# Reading an antibody interface on a bacterial cytoplasmic protein

An aspartate on a β-strand, with a valine beside it and an arginine close by, is the landmark of this site, which also takes in a helix. The target is a bacterial cytoplasmic protein, and the binder is an antibody Fv.

Target: MVIGVCHITLLIHSSSSLKDKRQALKSIMAKVKNRFNASVAEVGAHDLLQRAQIGVAVAGSDAHVVNSVVDKVVSFVEELHLVQVVDHRIEIIHAA

Starting design: VH: QVQLQESGPGLVKPSQTLSLTCSFSGFDLTYTHYYIGWIRQPSGKGLEWLAYINGGDKKDYNPSLKSRLTISKDTSKNQVSLKITSVTAADTAVYFCARRVTKYFDYWGQGTLVTVSS VL: DIQMTQSTSSLSASVGDRVTITCRASQRISKYLAWYQQKPGKAVKLLIYYTDFLASGVPSRFSGSGSGTDYTLTISSLQQEDFATYFCQQYYSDSTTFGQGTKLEIK

Predicted starting complex, target first:
Amino acid sequence: MVIGVCHITLLIHSSSSLKDKRQALKSIMAKVKNRFNASVAEVGAHDLLQRAQIGVAVAGSDAHVVNSVVDKVVSFVEELHLVQVVDHRIEIIHAA
Amino acid sequence: QVQLQESGPGLVKPSQTLSLTCSFSGFDLTYTHYYIGWIRQPSGKGLEWLAYINGGDKKDYNPSLKSRLTISKDTSKNQVSLKITSVTAADTAVYFCARRVTKYFDYWGQGTLVTVSS
Amino acid sequence: DIQMTQSTSSLSASVGDRVTITCRASQRISKYLAWYQQKPGKAVKLLIYYTDFLASGVPSRFSGSGSGTDYTLTISSLQQEDFATYFCQQYYSDSTTFGQGTKLEIK
């Protein structure tokens, strides 16, 4: 079993409150879940108004296929033009 | 844990080809999101980016040096190589390899000194 | 190419001082700027990416700021281990470039 993990760091220019930030994140995470068979959650920068970190996980049997899916998630988030992606990191985990 | 280490000839004569090797561990360069780059630093001067290569064999070169540079990889050996042709004294520097994430470098080797001298 | 200028090549300071190091780009780089720490005989260390995001394991006394062409690295209370050379990098363009470095020395 292979798990693709992506940590995405976002800048939310339009956010002026934690409510605004949460609303923007909910939208992005829902769009990712609707497009991809992936698990998505907020994983960091919880107390910052204009910054967020989200985690994405994809399971599969082929490491290069799983990596391709994670690459596409990053591209999809960038192409939404709702937030600025300032960093992403991908890890491929081989599990039993 | 991510580790990188440069190796090189130490001394190279002018007009010869300089060959450098980066040996790395702790990540899999067969994936397209990983890049290894080469950066050099002449004595008492700033850093100069030379080239990148990724897991998909995409190669990028500093335009001012592109005609003299060749980057390649051997993922079965966890190695990336850089060749610089027709070297001069201006190529004397400490040479670093580093892992690129997004477009900045999160892990660096210790550097290897190459001196170009008769 | 985008030229990165660190106008101060050397800076003297004491432990506990607040230190600011500057970096200027020849054109706007949209905050795509990283800071690095270099000590002799050691691997270069990433401090900050995207102007003001701290890299993993970097002490909170380090901070970054800036926009447009003008960027700064600040050390709020200088420690003995912070004496080193500091470089900025623009990664806005495909042809990344670095500043010349600022050496931070003990006064």

That aspartate is D87. Target residues have no prefix, binder residues take H: (heavy) or L: (light), and numbering is sequential along each chain. Every structure and binding effect here is computed, not measured.

## Step 1: H:Y31W/H:Y34L

In CDR-H1, H:Y31 rests against A63, H64, N67 and I92, while H:Y34 hydrogen-bonds to the I90 backbone. For this binder, the pair is predicted to hinder binding. No reliable pose emerges. Leucine cannot keep that hydrogen bond, but either edit could be responsible.

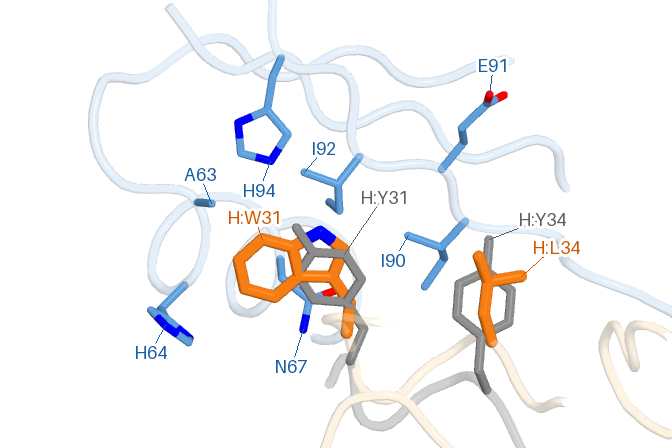
H:Y31W/H:Y34L near H64, N67 and I90, with old side chains gray, new ones orange and target residues blue. These views use one predicted model apiece and draw its polar contacts as dashes; the text follows the consensus of the predictions, so the two can differ.

## Step 2: H:Y34F

This removes only the hydroxyl that reaches the I90 backbone. For this variant, predicted binding strength shrinks. The pose is uncertain, but the hydrogen bond probably helps anchor the starting loop.

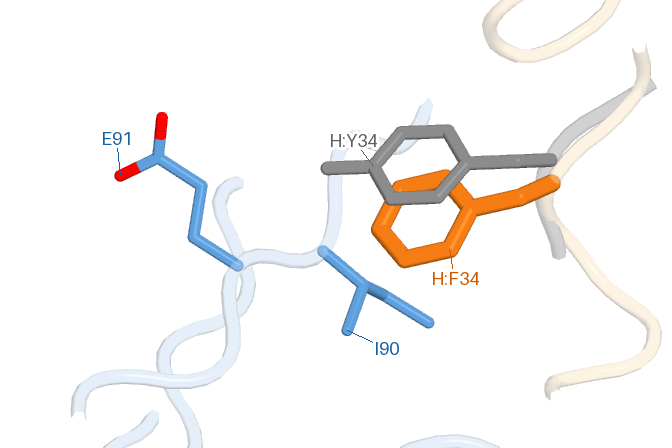
H:Y34F beside I90 and E91.

## Step 3: H:H33F/H:Y104D

H:H33 hydrogen-bonds to N67 and the I90 backbone, and H:Y104, in CDR-H3, to D87 and R89. With both edits included, the binder is expected to underperform the running best. Its placement is unresolved. Phenylalanine forfeits the polar contacts, and aspartate may repel D87.

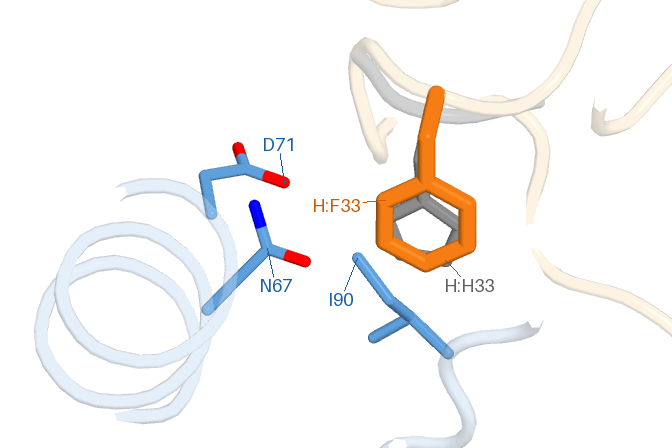
H:H33F overlaid on the earlier pose, near N67, D71 and I90.

## Step 4: H:T32K/H:T102L

These threonines hydrogen-bond to D71 on the helix and D87 on the strand, respectively. The predicted effect on binding is strongly positive, and this becomes the running best.

The pose shifts. H:L102 lies along V85 through H88, while H:K32 leans on D71 and bonds to it through its own backbone. H:Y31 moves from A63, N67 and I92 toward D71 and H88. Hydrophobic cover for the strand and a positive charge near D71 both make sense, though neither edit is isolated.

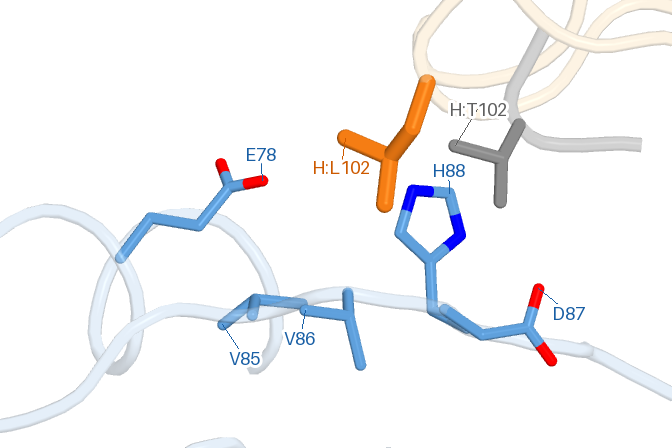
H:T102L beside E78 and V85 through H88.

## Step 5: H:Y31T/L:F53V

H:Y31 now touches V70, D71, H88 and I90, and L:F53, in CDR-L2, covers T9, L11, R51 and V86. Predicted call: greatly reduces binding. There is no dependable pose to inspect, but shrinking both rings plausibly costs packing.

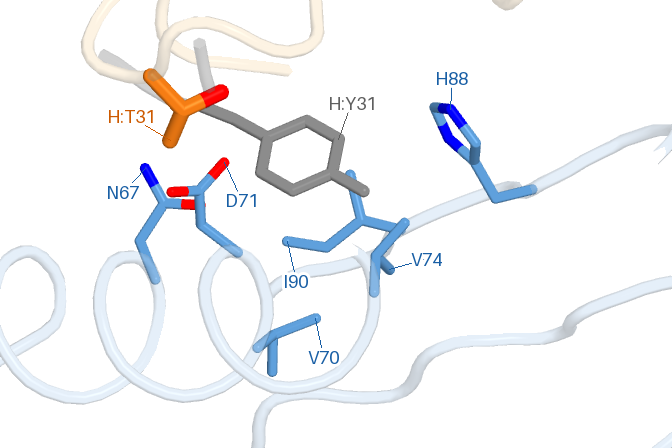
H:Y31T overlaid on the earlier pose, near V70, D71, H88 and I90.

## Step 6: H:Y31F/H:Y104G

H:Y31 hydrogen-bonds to H88, and H:Y104 to D87 and the V86 backbone. For this binder, the pair is predicted to hinder binding severely. The new contacts are uncertain. Neither replacement offers a side-chain hydrogen bond, and glycine may also loosen CDR-H3.

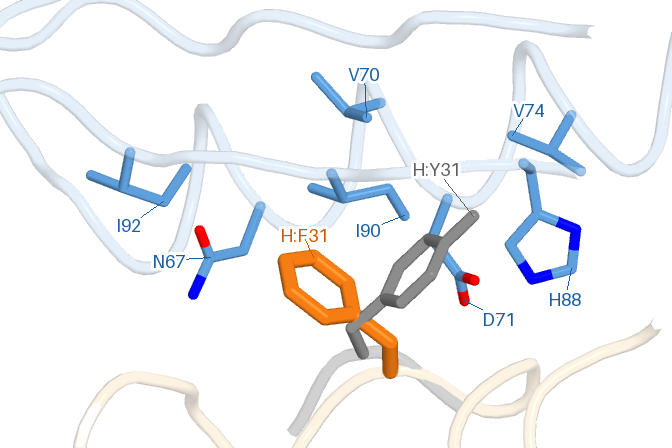
H:Y31F among V70, D71, H88 and I90.

## Step 7: H:H33Y

H:H33 nestles among D71, V74, S75 and H88, hydrogen-bonding to D71 and S75. For this variant, modelled binding strength shrinks sharply. No convincing pose remains. A larger, rigid ring probably fits poorly between helix and strand.

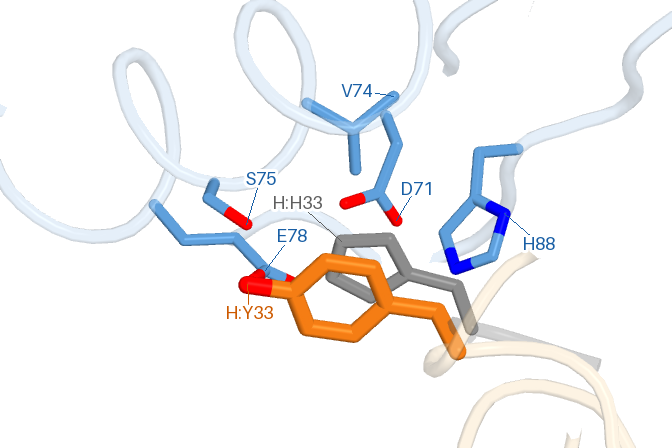
H:H33Y overlaid on the earlier pose, near D71, V74, S75 and H88.

## Step 8: H:Y104L/L:Y49T

Both tyrosines meet V86 and D87, H:Y104 by hydrogen bonding and the framework residue L:Y49 by packing. With these edits included, the binder is expected to fall far below the running best. The pose is unsettled, but leucine cannot supply those bonds and threonine may not reach the strand.

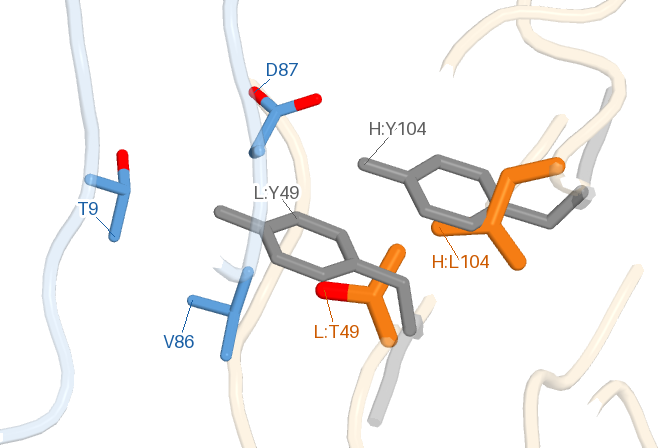
H:Y104L/L:Y49T overlaid on the earlier pose, near T9, V86 and D87.

## Step 9: H:K32T/H:Y34V/L:D52S

H:K32 contacts D71, H:Y34 holds I90, and L:D52 forms a salt bridge with R51. The computed effect on binding is strongly negative. Without a trustworthy pose, losing the ring and losing the salt bridge are only candidate explanations.

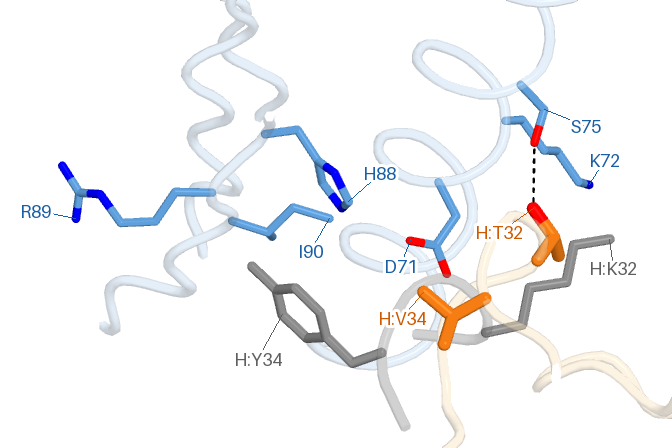
H:K32T/H:Y34V near D71, S75, H88 and I90.

## Step 10: H:Y31R/H:K32R/L:S56E

H:Y31 spans helix and strand, H:K32 sits at D71, and L:S56 only grazes R89. Predicted call: reduces binding by a wide margin. The binder cannot be placed reliably. Arginine at H:31 may be uncomfortable beside the hydrophobic V70 and I90.

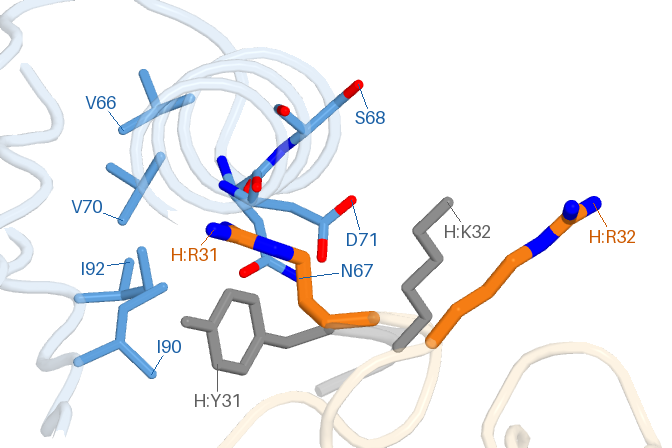
H:Y31R/H:K32R overlaid on the earlier pose, near N67, V70, D71 and I90.

## Step 11: H:D28Y/H:L102V/L:Y32E

H:D28 just brushes N67, H:L102 covers V85 through H88, and L:Y32, in CDR-L1, hydrogen-bonds to Q84. For this binder, the combination is predicted to help binding, and all three edits carry forward.

H:Y28 settles on A63, H64 and I92, and H:V102 still covers V86 through H88. L:E32 loses the Q84 bond, and H:Y31 loses its H88 bond. The new aromatic packing may outweigh those losses, although the edits are not separated.

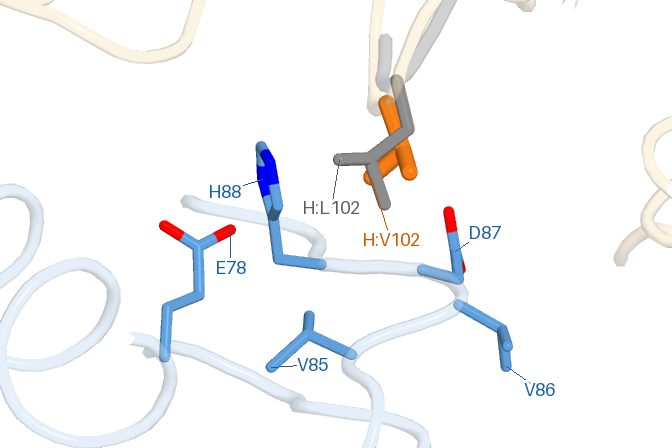
H:L102V beside V85, V86, D87 and H88.

## Step 12: H:Y104K

The tyrosine hydrogen-bonds to D87 and the V86 backbone. For this variant, predicted binding strength grows, making it the running best. Lysine keeps the backbone bond, lies against D87 and forms a salt bridge with it. Pairing a hydrogen-bond donor with the complementary charge is the likely advantage, and aspartate, glycine and leucine side chains offer neither.

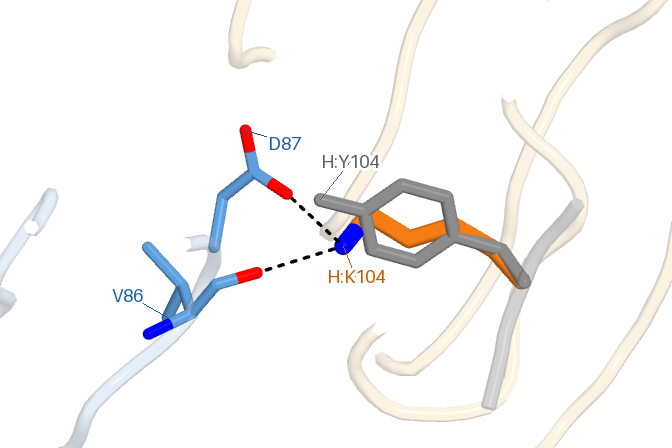
H:Y104K beside V86 and D87.

## Step 13: L:Y50T

L:Y50, in CDR-L2, covers L11, Q84 and V86 and hydrogen-bonds to Q84. With this edit included, the binder is expected to track the running best closely, so tyrosine stays. Threonine retains only V86, while L:D52 gains a backbone hydrogen bond to R51. The ring seems dispensable when its neighbours are intact.

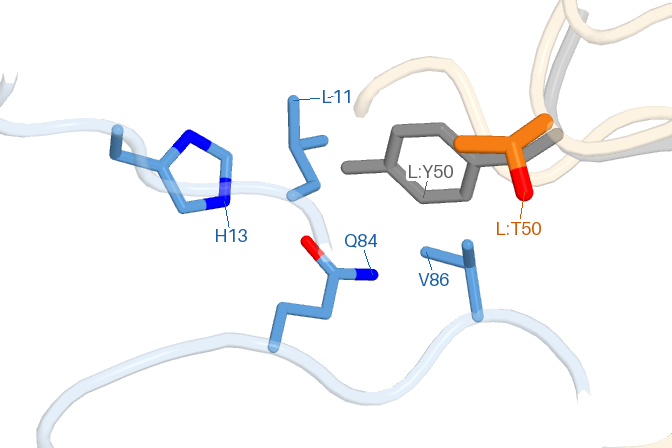
L:Y50T near L11, H13, Q84 and V86.

## Step 14: H:Y34K/L:Y50F/L:D52H

H:Y34 contacts H88 and I90, L:Y50 bonds to Q84, and L:D52 pairs with R51. The predicted effect on binding is strongly negative. H:K34 touches I90 without the backbone bond, L:F50 keeps its packing but not the Q84 bond, and L:H52 hardly reaches R51. Since step 13 tolerates losing the Q84 bond, the other two edits are likelier causes.

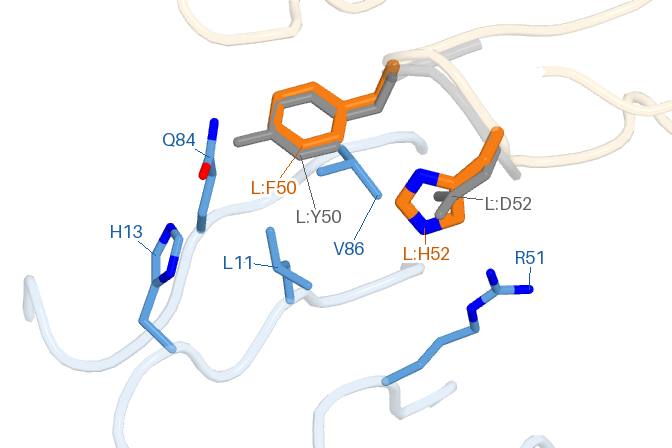
L:Y50F/L:D52H near L11, R51, Q84 and V86.

## Step 15: H:Y34T/H:V102M/L:Y50L

H:Y34 rests on H88 and I90, H:V102 on V86 and D87, and L:Y50 on L11, Q84 and V86. Predicted call: reduces binding. Methionine covers more of the strand, but H:T34 nearly loses contact and L:L50 keeps only V86. The extra coverage apparently cannot repay the losses.

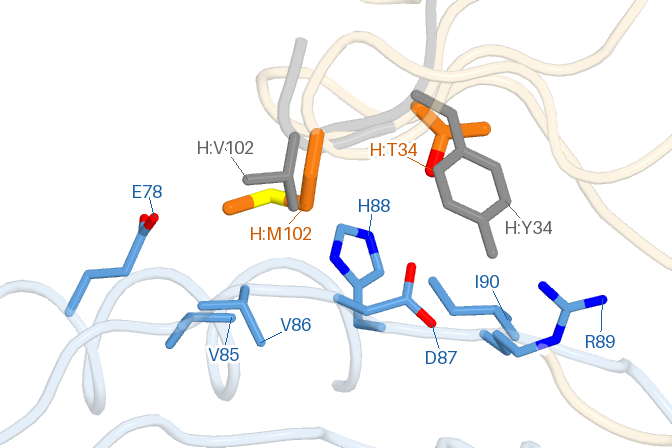
H:Y34T/H:V102M along V85 through I90.

## Step 16: H:L29Y/L:Y50A/L:F53L

H:L29 has no consistent target contact, while both light-chain rings cover L11 and V86. For this binder, the set is predicted to hinder binding. H:Y29 skims N67, L:A50 skims V86, and L:L53 retains only R51. The L:D52 salt bridge disappears, although H:K32 gains one with E79. Uncovering the hydrophobic patch probably contributes.

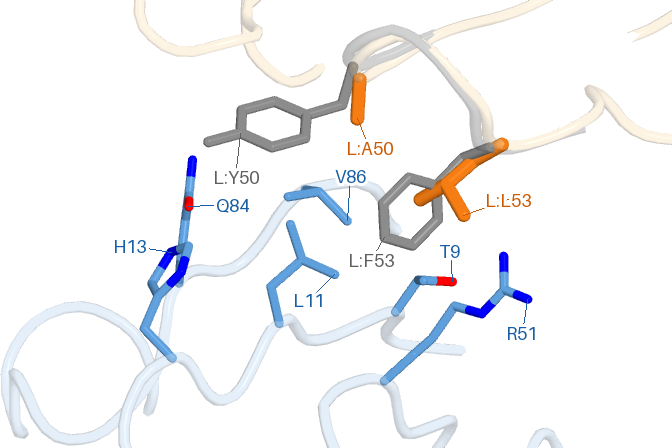
L:Y50A/L:F53L near T9, L11, R51 and V86.

## Step 17: H:K32T/H:H33R/H:Y34V

H:K32 bonds to D71, H:H33 meets D71, V74, S75 and H88, and H:Y34 holds H88 and I90. For this variant, predicted binding strength persists, and the running best is unchanged. Valine largely lets go, but H:T32 adds hydrogen bonds to D71 and S75, and the flexible H:R33 forms a salt bridge with E78. A better grip on the helix may offset the missing tyrosine.

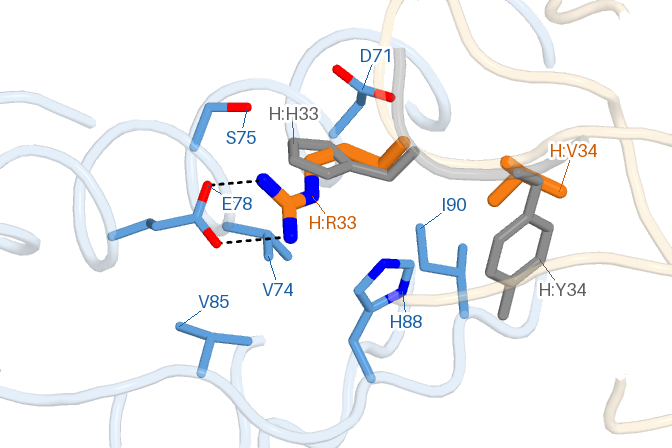
H:H33R/H:Y34V near D71, E78, H88 and I90.

## Step 18: H:Y28V/H:Y31N/L:D52E

H:Y28 covers A63, H64 and I92, H:Y31 now only grazes D71, and L:D52 pairs with R51. With these edits included, the binder is expected to trail the running best badly. H:V28 has no lasting contact, whereas H:N31 bonds to N67 and D71 and L:E52 keeps the salt bridge. Lost packing at H:28 is the most visible explanation, though it is not isolated.

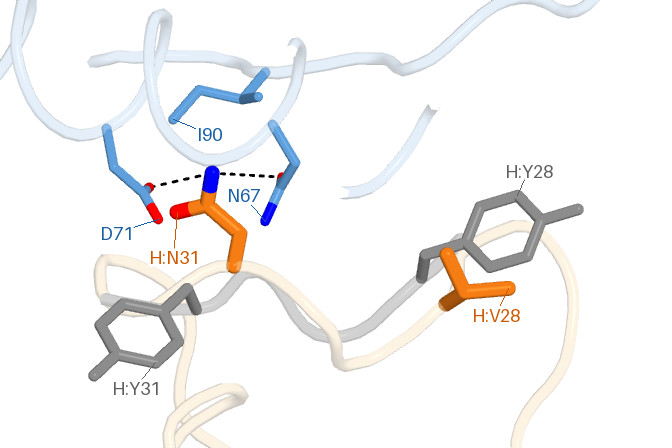
H:Y28V/H:Y31N near N67, D71 and I90, with the old binder overlaid on the new pose.

## What this target wants

The best design overall is the step 12 variant, H:D28Y/H:T32K/H:T102V/H:Y104K/L:Y32E. Its modelled interface is confident, and it is predicted to bind far better than the start.

Final design: VH: QVQLQESGPGLVKPSQTLSLTCSFSGFYLTYKHYYIGWIRQPSGKGLEWLAYINGGDKKDYNPSLKSRLTISKDTSKNQVSLKITSVTAADTAVYFCARRVVKKFDYWGQGTLVTVSS VL: DIQMTQSTSSLSASVGDRVTITCRASQRISKELAWYQQKPGKAVKLLIYYTDFLASGVPSRFSGSGSGTDYTLTISSLQQEDFATYFCQQYYSDSTTFGQGTKLEIK

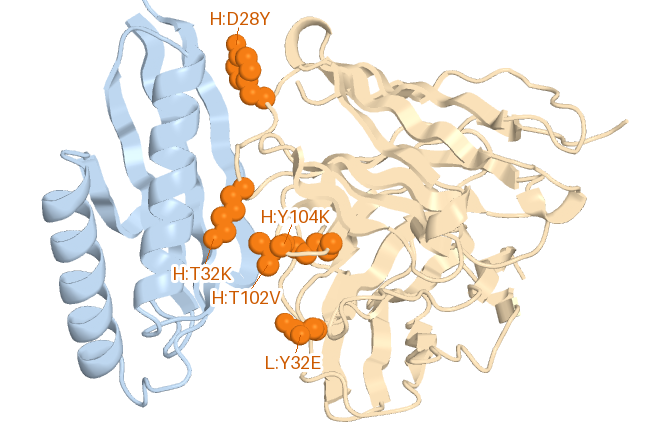
The final complex, with the target pale blue, the binder pale orange and side chains that differ from the start as orange spheres.

Along V86 and D87, the predictions favor lysine at H:104, the only improvement traced to a single edit, with a hydrophobic residue at H:102 and tyrosine at L:49. Nearby, they favor phenylalanine at L:53 over L11 and V86, and an acid at L:52 facing R51. L:50 is more forgiving.

In CDR-H1, they favor tyrosine at H:28 against A63, H64 and I92, backbone bonds to D71 from H:K32 and H:H33, and tyrosine at H:34 reaching the I90 backbone.

They argue against tyrosine at H:33, acidic or nonpolar side chains at H:104, shrinking both CDR-L2 rings together, and removing H:Y34 without compensating contacts. Many of these preferences come from combined edits, so hold those more loosely.